Mutations in a minibinder against a Streptomyces Tr-type G domain-containing protein

The target is a Tr-type G domain-containing protein from Streptomyces.

Target sequence: MSAHPHPVPHLTIGTLGHQGHGKTTLARALSVPRGAGGGPAGPVPGDPVPSPALSGLPRRFRCATDTRRYTVLDPARATDRLDGAVLAVSVLEGVRPGTVEHVALARRIGLAPLVVALTMADEGHDVLTERVEAEVRTLLTAHGHNGETLPAVRVSAGRALAGEPRWRGTIDALLDAVDTYVPLPECERGHPGPRSHAG

Starting binder sequence: MTEDEFYEKLELVKASYSRGDQDALYAEMLRALPSWSVREARALFKALHRRARETGADPRVFRAINDFYNRYFESLDRR

In silico complex, binder last:
């Protein structure tokens, strides 16, 4: 007997960013179940990476919040139907050619909801990280995104996977930002608002 | 400090044109969290984000919540 069963919406998001900027490590960190509190720091049992080769196909990860379930496609591809994406930019390197290519790809395929993950933040200085954030926001604005307003969260996926509570908290905060910034797909929305300017 | 009071201060951060005024507001908010667990702080940030979304807040409020969040975690390293 289940009390108050409410199916939560399922969204698909992708990872974007330059090679080596932490896309896959981030996707893994997002997939670690929050309920592993008493568990070891080792691999989370749950849902292992499917595939006999564990490669050759897009990597797929699952994660959830109180209100949504997510499939994370790593890396995002132009043929994917995505509800949003997380753009990973290393604070150690800043904007690189792959960053520009993936921001342009998002524009080209009409993928508007982006959240920025400023990765490797455990090794960055506050001033350097602020400069990288500004650089990313300028790039996004130049490509037609709301670069001055979209969320940018400082994370360390590697330290989060190692079990450090501060950095696990930042991964959870990143997913919270995705919850708030990425709109539900139209088929998951309720009835249209009653007030419209119908002529 | 209540969630409403945190949100009001984040609106003031959005409205401030002085880095010093912004720093003072963040410092006041951080002083209100001295014994909160990371879990409790995350619950607050999530509630602030949800409120900003539900009320159609100025996008700069989302920026201020992000900055508050980053300052909170930085303060833990120094404590």
């Amino acid at each position: 007997m289940s009390a108050h069963p409410h199916p939560v919406p399922h969204l698909t998001i992708g990872t974007l960013g330059h090679q080596g900027h932490g896309k896959t490590t981030l996707a893994r960190a997002l997939s670690v179940p929050r309920g592993a509190g008493g568990g070891p720091a080792g691999p989370v049992p749950g849902d292992p990476v499917p595939s006999p080769a564990l490669s050759g196909l897009p990597r797929r990860f699952r994660c959830a919040t109180d209100t949504r379930r997510y499939t994370v496609l790593d890396p995002a591809r132009a043929t994917d139907r995505l509800d949003g994406a997380v753009l990973a930019v290393s604070v150690l390197e800043g904007v690189r050619p792959g960053t520009v290519e993936h921001v342009a790809l998002a524009r080209r395929i009409g993928l508007a909801p982006l959240v920025v993950a400023l990765t490797m933040a455990d090794e960055g200085h506050d001033v350097l990280t602020e400069r990288v954030e500004a650089e990313v926001r300028t790039l996004l604005t130049a490509h037609g995104h709301n670069g001055e307003t979209l969320p940018a969260v400082r994370v360390s996926a590697g330290r989060a996977l190692a079990g450090e509570p501060r950095w696990r908290g930042t991964i959870d905060a990143l997913l919270d930002a995705v919850d708030t910034y990425v709109p539900l797909p139209e088929c998951e929305r309720g009835h249209p608002g009653p007030r419209s300017h119908a002529g | 400090m209540t969630e409403d009071e945190f949100y009001e201060k984040l609106e003031l951060v959005k409205a401030s044109y002085s880095r010093g005024d912004q720093d003072a507001l963040y410092a006041e908010m951080l002083r209100a969290l001295p014994s909160w667990s990371v879990r409790e702080a995350r619950a607050l940030f999530k509630a602030l984000h949800r409120r900003a979304r539900e009320t159609g807040a100025d996008p700069r409020v989302f920026r201020a919540i992000n900055d508050f969040y980053n300052r909170y975690f930085e303060s833990l390293d120094r404590r």

Every structure and outcome here is a computed prediction, and none has been tested by experiment.

In the starting design, our first baseline, binder Asn66 on helix 4 hydrogen-bonds to the backbone of target Ala152. Is the Asn66Glu variant predicted to be affinity-enhancing, affinity-reducing or neutral?

Result: Affinity-reducing, as predicted against the start. The binder can no longer be placed reliably, so its new contacts are unknown. A negative charge may be unwelcome near target Glu133.

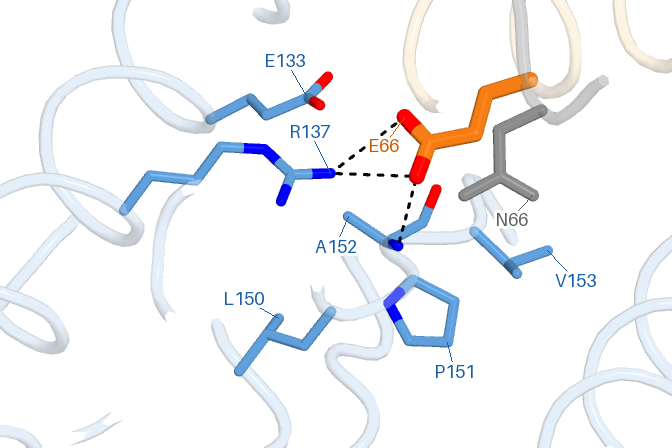
Asn66Glu near target Glu133, Ala152 and Val153, with the old side chain gray, the new one orange and target residues blue. In every panel, a dashed line is a polar contact in that particular model; the text goes by what most predictions agree on, which may be fewer bonds.

Binder Phe73, on helix 4, rests against target Gly169 and Thr170. Does Phe73Trp make the modelled binder stick better?

Result: No, predicted binding stays roughly where it was. Tryptophan keeps those contacts and also reaches target Arg166, but the larger ring apparently adds little.

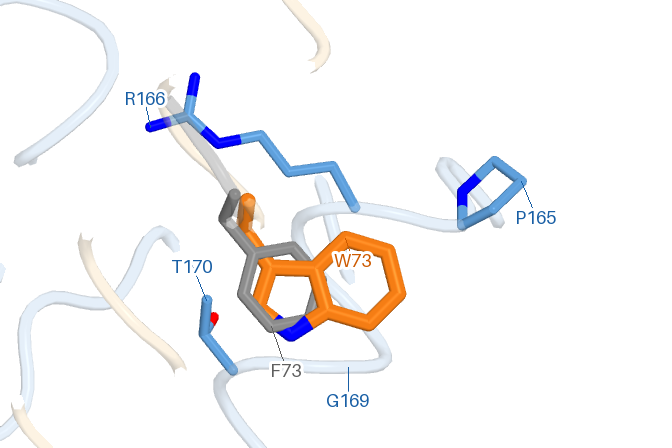
Phe73Trp beside target Arg166, Gly169 and Thr170.

Binder Arg42, on helix 3, lies against target Asp172 and forms a salt bridge with it, close to the like charge of target Arg34. Is Arg42Lys a gain or a loss for predicted binding?

Result: Seemingly neither; a wash. Lysine reproduces these contacts, suggesting that either positive side chain can serve here.

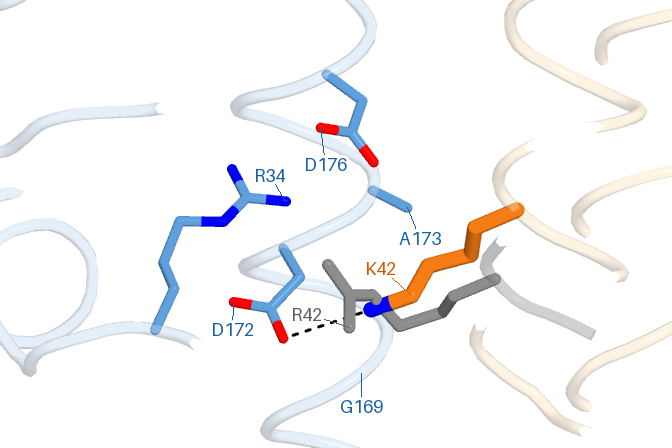
Arg42Lys with target Arg34, Asp172 and Asp176.

Binder Pro59, on helix 4, touches target Thr149. Does the Pro59Leu variant represent an improvement?

Result: No; computed binding is neither better nor worse. Leucine meets target Tyr181 instead, perhaps an even trade in packing.

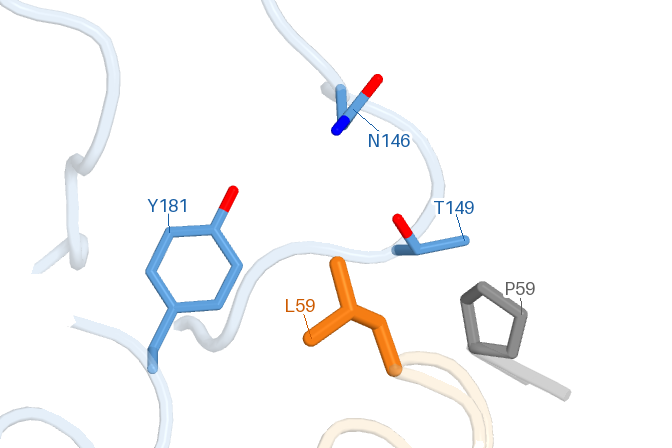
Pro59Leu near target Thr149 and Tyr181.

Binder Arg53, on helix 3, only grazes target Asp179 and Thr180, while binder Asn66 bonds to the backbone of target Ala152. Do Arg53Tyr and Asn66Met together reduce the binder's hold?

Result: No, the predicted hold is essentially unaffected. Tyr53 just brushes target Thr180, and Met66 exchanges the hydrogen bond for packing against target Val153. Both mutations may be harmless, or their effects may cancel.

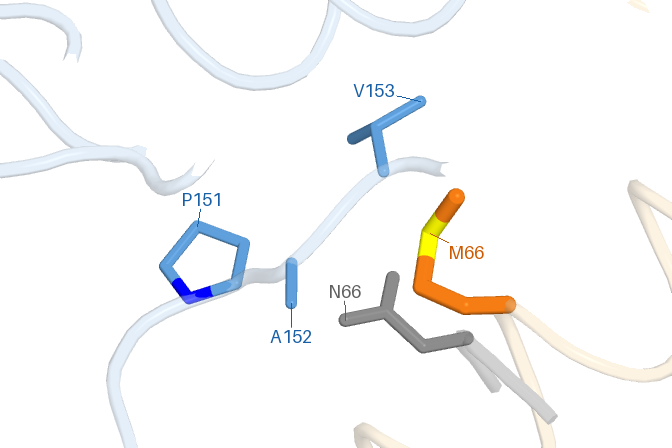
Asn66Met alongside target Pro151, Ala152 and Val153.

The baseline still has Arg53 skimming target Asp179 and Thr180. What is Arg53Lys likely to do to binding?

Result: Likely nothing, according to the prediction. Lysine makes only glancing contact with target Thr180, so one long, charged side chain seems to offer as little as the other.

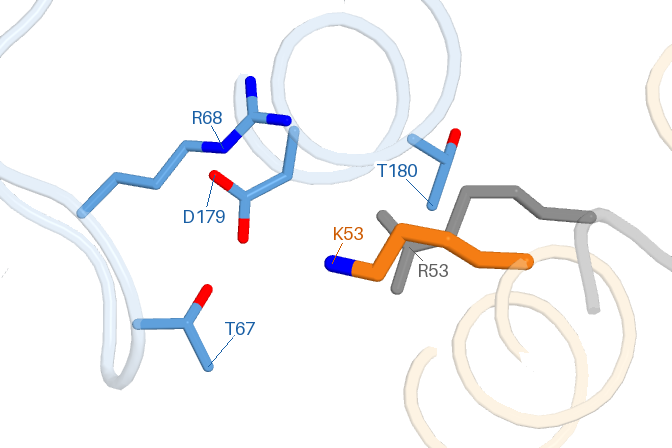
Arg53Lys near target Asp179 and Thr180.

Arg53Leu replaces the same binder arginine, with its faint contact to target Asp179 and Thr180. Would you classify this variant as affinity-enhancing, affinity-reducing or neutral in the prediction?

Result: Strongly affinity-enhancing, as computed, and Arg53Leu enters the baseline. Leucine nestles against target Thr180 and Tyr181, whose methyl group and ring probably suit a compact nonpolar side chain better than the others tried here. Elsewhere, binder Arg39 gains a salt bridge to target Asp66, binder His49 hydrogen-bonds to target Tyr181, and binder Lys46 moves its packing from target Asp176 to Asp179.

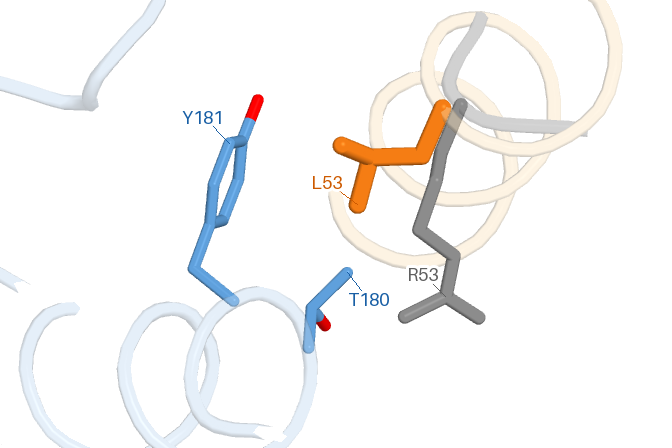
Arg53Leu with target Thr180 and Tyr181, the old binder superimposed on the new pose.

Binder Asp77, on helix 4, sits against target Arg166 in a salt bridge. Does Asp77Thr make the binder stick better?

Result: No, it makes predicted binding worse. Threonine still touches Arg166 but cannot pair with its charge, the likely cause. The bridge from binder Arg39 to target Asp66 also disappears, although binder His49 gains contact with target Thr180.

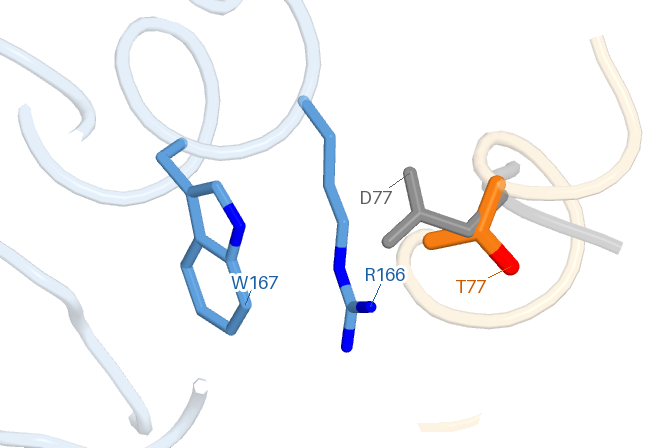
Asp77Thr beside target Arg166 and Trp167.

Binder Asn70, on helix 4, hydrogen-bonds to the backbone of target strand residues Ala152 and Arg154 and leans on Arg154. Is Asn70Glu a gain or a loss?

Result: Seemingly a large loss in predicted binding. Glu70 finds no lasting partner, and the binder shifts. Binder Arg19, His49 and Asn66 lose their polar links to target Glu130, Tyr181 and Glu133, respectively, while binder Lys46 and Tyr69 pick up target Asp176. Glutamate is longer and lacks the amide's hydrogen-bond donor, so it probably cannot match the strand.

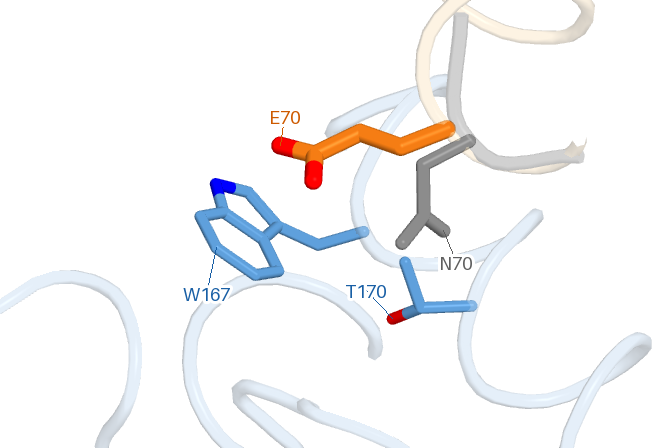
Asn70Glu with target Trp167 and Thr170, the old binder superimposed on the new pose.

Asn70Asp keeps the size of the binder asparagine that bonds to target Ala152 and Arg154, but makes it an acid. Does this variant represent an improvement?

Result: No, a large regression in computed binding. Asp70 leaves the strand for a salt bridge with target Arg166. Binder Asn66 loses its bond to target Glu133 and its packing against Ala152, and binder Arg39 loses its bridge, while binder Lys46 regains target Asp176. Matching size appears insufficient without the amide.

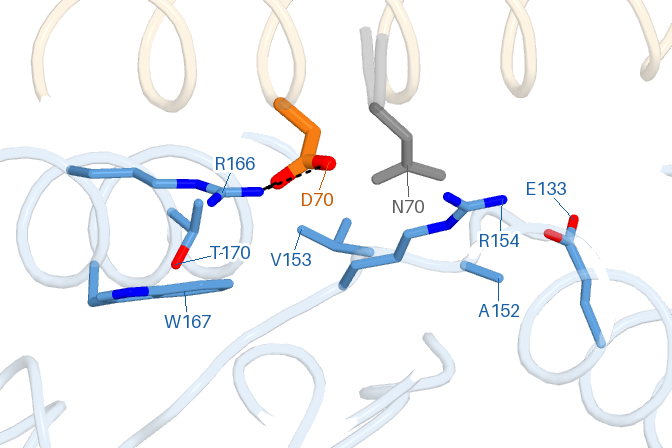
Asn70Asp among target Ala152, Arg154 and Arg166.

Binder Lys14 on helix 1 and Pro34 on helix 2 make no consistent contact with the target. Do Lys14Gly and Pro34Glu together reduce the binder's hold?

Result: No, the predicted hold becomes firmer, and both join Arg53Leu in the baseline. Neither new residue engages the target steadily, and binder Arg39 loses its bridge to target Asp66. The contacts do not explain the gain, and neither mutation can be credited alone.

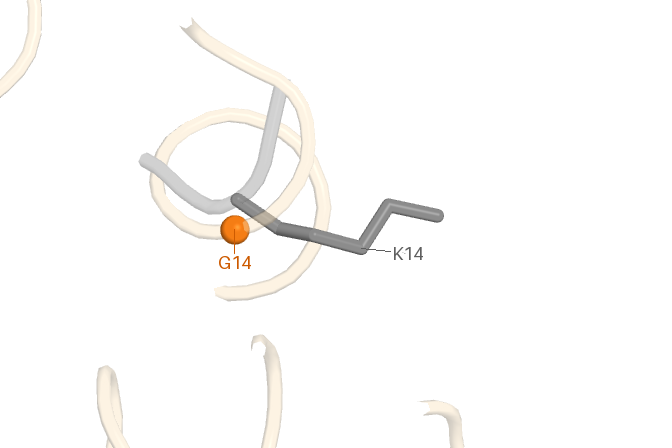
Lys14Gly, with no target residue near enough to be drawn.

In this baseline, binder Asn70 still bonds to the backbone of target Ala152 and Arg154. What is Asn70Ile likely to do to binding?

Result: Likely diminish it greatly, the prediction says. Isoleucine touches Arg154, but its side chain cannot hydrogen-bond. Binder His49 loses its bond to target Tyr181 while gaining contact with Thr180, binder Phe62 comes off Tyr181, and binder Asn66 loses its bond to target Glu133. All three replacements at position 70 give up the backbone bonds, their probable shared weakness.

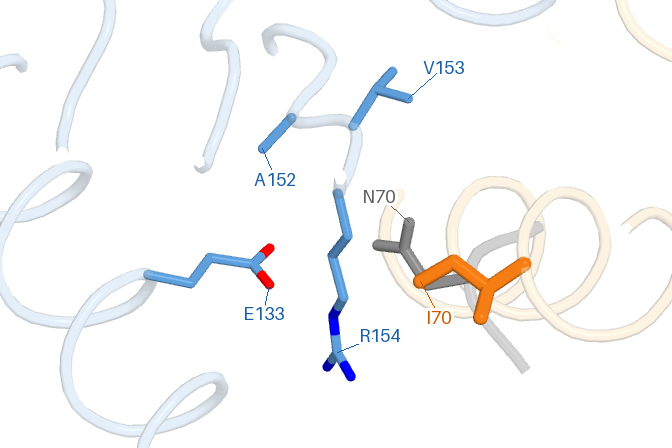
Asn70Ile near target Glu133, Ala152 and Arg154.

Binder Lys46, on helix 3, forms a salt bridge with target Asp179. Binder Phe73 covers target Gly169, Thr170 and Ala173 and has a backbone hydrogen bond to Arg166. Is Lys46Tyr with Phe73Ser expected to be affinity-enhancing, affinity-reducing or neutral?

Result: Strongly affinity-reducing in the prediction, with no dependable bound arrangement emerging. Removing the charge pair, the aromatic packing or both could be responsible.

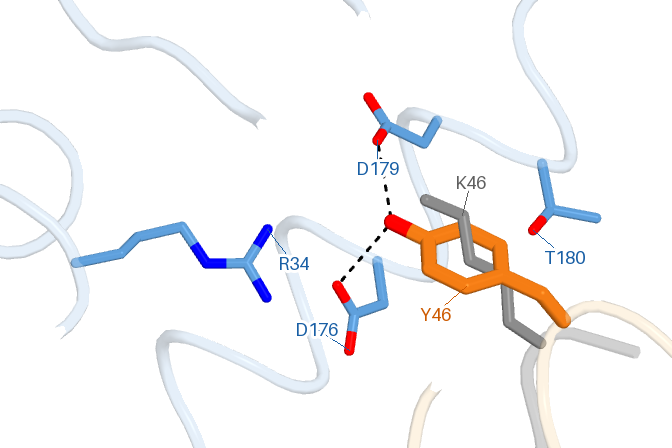
Lys46Tyr with target Asp176, Asp179 and Thr180.

Binder Arg42 now forms salt bridges with target Asp172 and Asp176. Does Arg42Tyr make the binder stick better?

Result: No, it makes predicted binding much worse and leaves the binder's placement uncertain. Since lysine is tolerated in the starting design, these aspartates probably call for a positive charge, which tyrosine lacks.

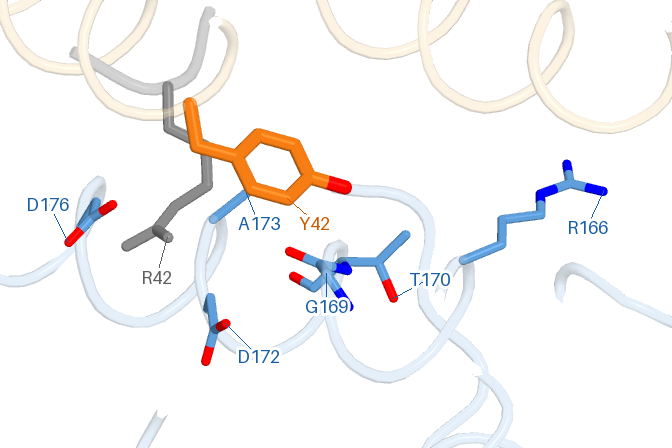
Arg42Tyr near target Asp172, Ala173 and Asp176.

Binder Tyr69, on helix 4, presses against target Val153 and Ala173. Is Tyr69Val a gain or a loss?

Result: Seemingly a gain in predicted binding, and the mutation is kept. Valine hardly reaches Ala173, but binder Arg39 recovers its bridge to target Asp66 and binder His49 gains packing against target Thr180. Valine's own contacts do not account for this; a smaller side chain may let the binder settle better elsewhere.

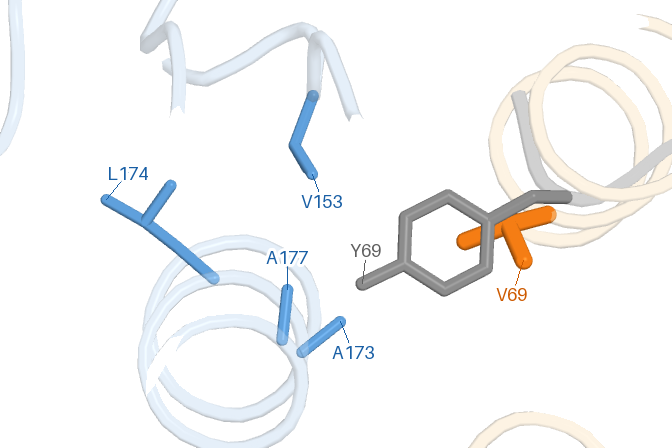
Tyr69Val beside target Val153 and Ala173.

The best design overall carries Lys14Gly, Pro34Glu, Arg53Leu and Tyr69Val. It ranks far above the start, and its interface is predicted with confidence.

Final binder sequence: MTEDEFYEKLELVGASYSRGDQDALYAEMLRALESWSVREARALFKALHRRALETGADPRVFRAINDFVNRYFESLDRR

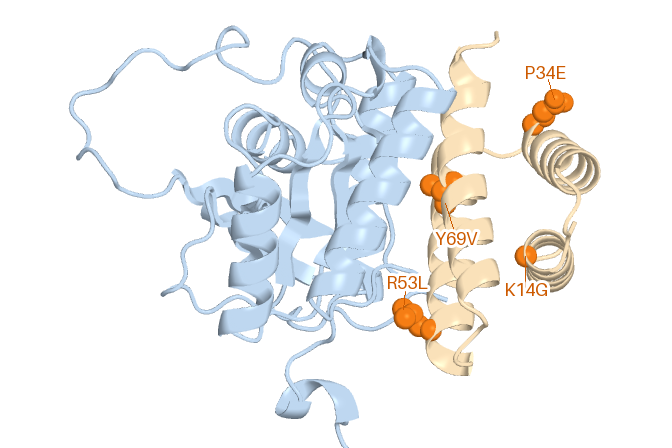
The final complex, with the target pale blue, the binder pale orange and side chains that differ from the start as orange spheres.

The predictions favor an interface carried by binder helices 3 and 4. On helix 3, they favor a positive side chain at 42 facing target Asp172 and Asp176, and leucine at 53 against target Thr180 and Tyr181. On helix 4, they favor asparagine at 70 for the target's strand backbone, aspartate at 77 for target Arg166, and valine over tyrosine at 69. Lysine at 46 and an aromatic ring at 73 look worth keeping, though their loss is tested only jointly. Binder Gly14 and Glu34 are likewise favored only as a pair, for unclear reasons.

The changes to avoid, by these predictions, are glutamate at binder position 66, an acid or isoleucine at 70, and loss of the charge at 42 or 77. Extra bulk at 59 or 73 brings no computed benefit.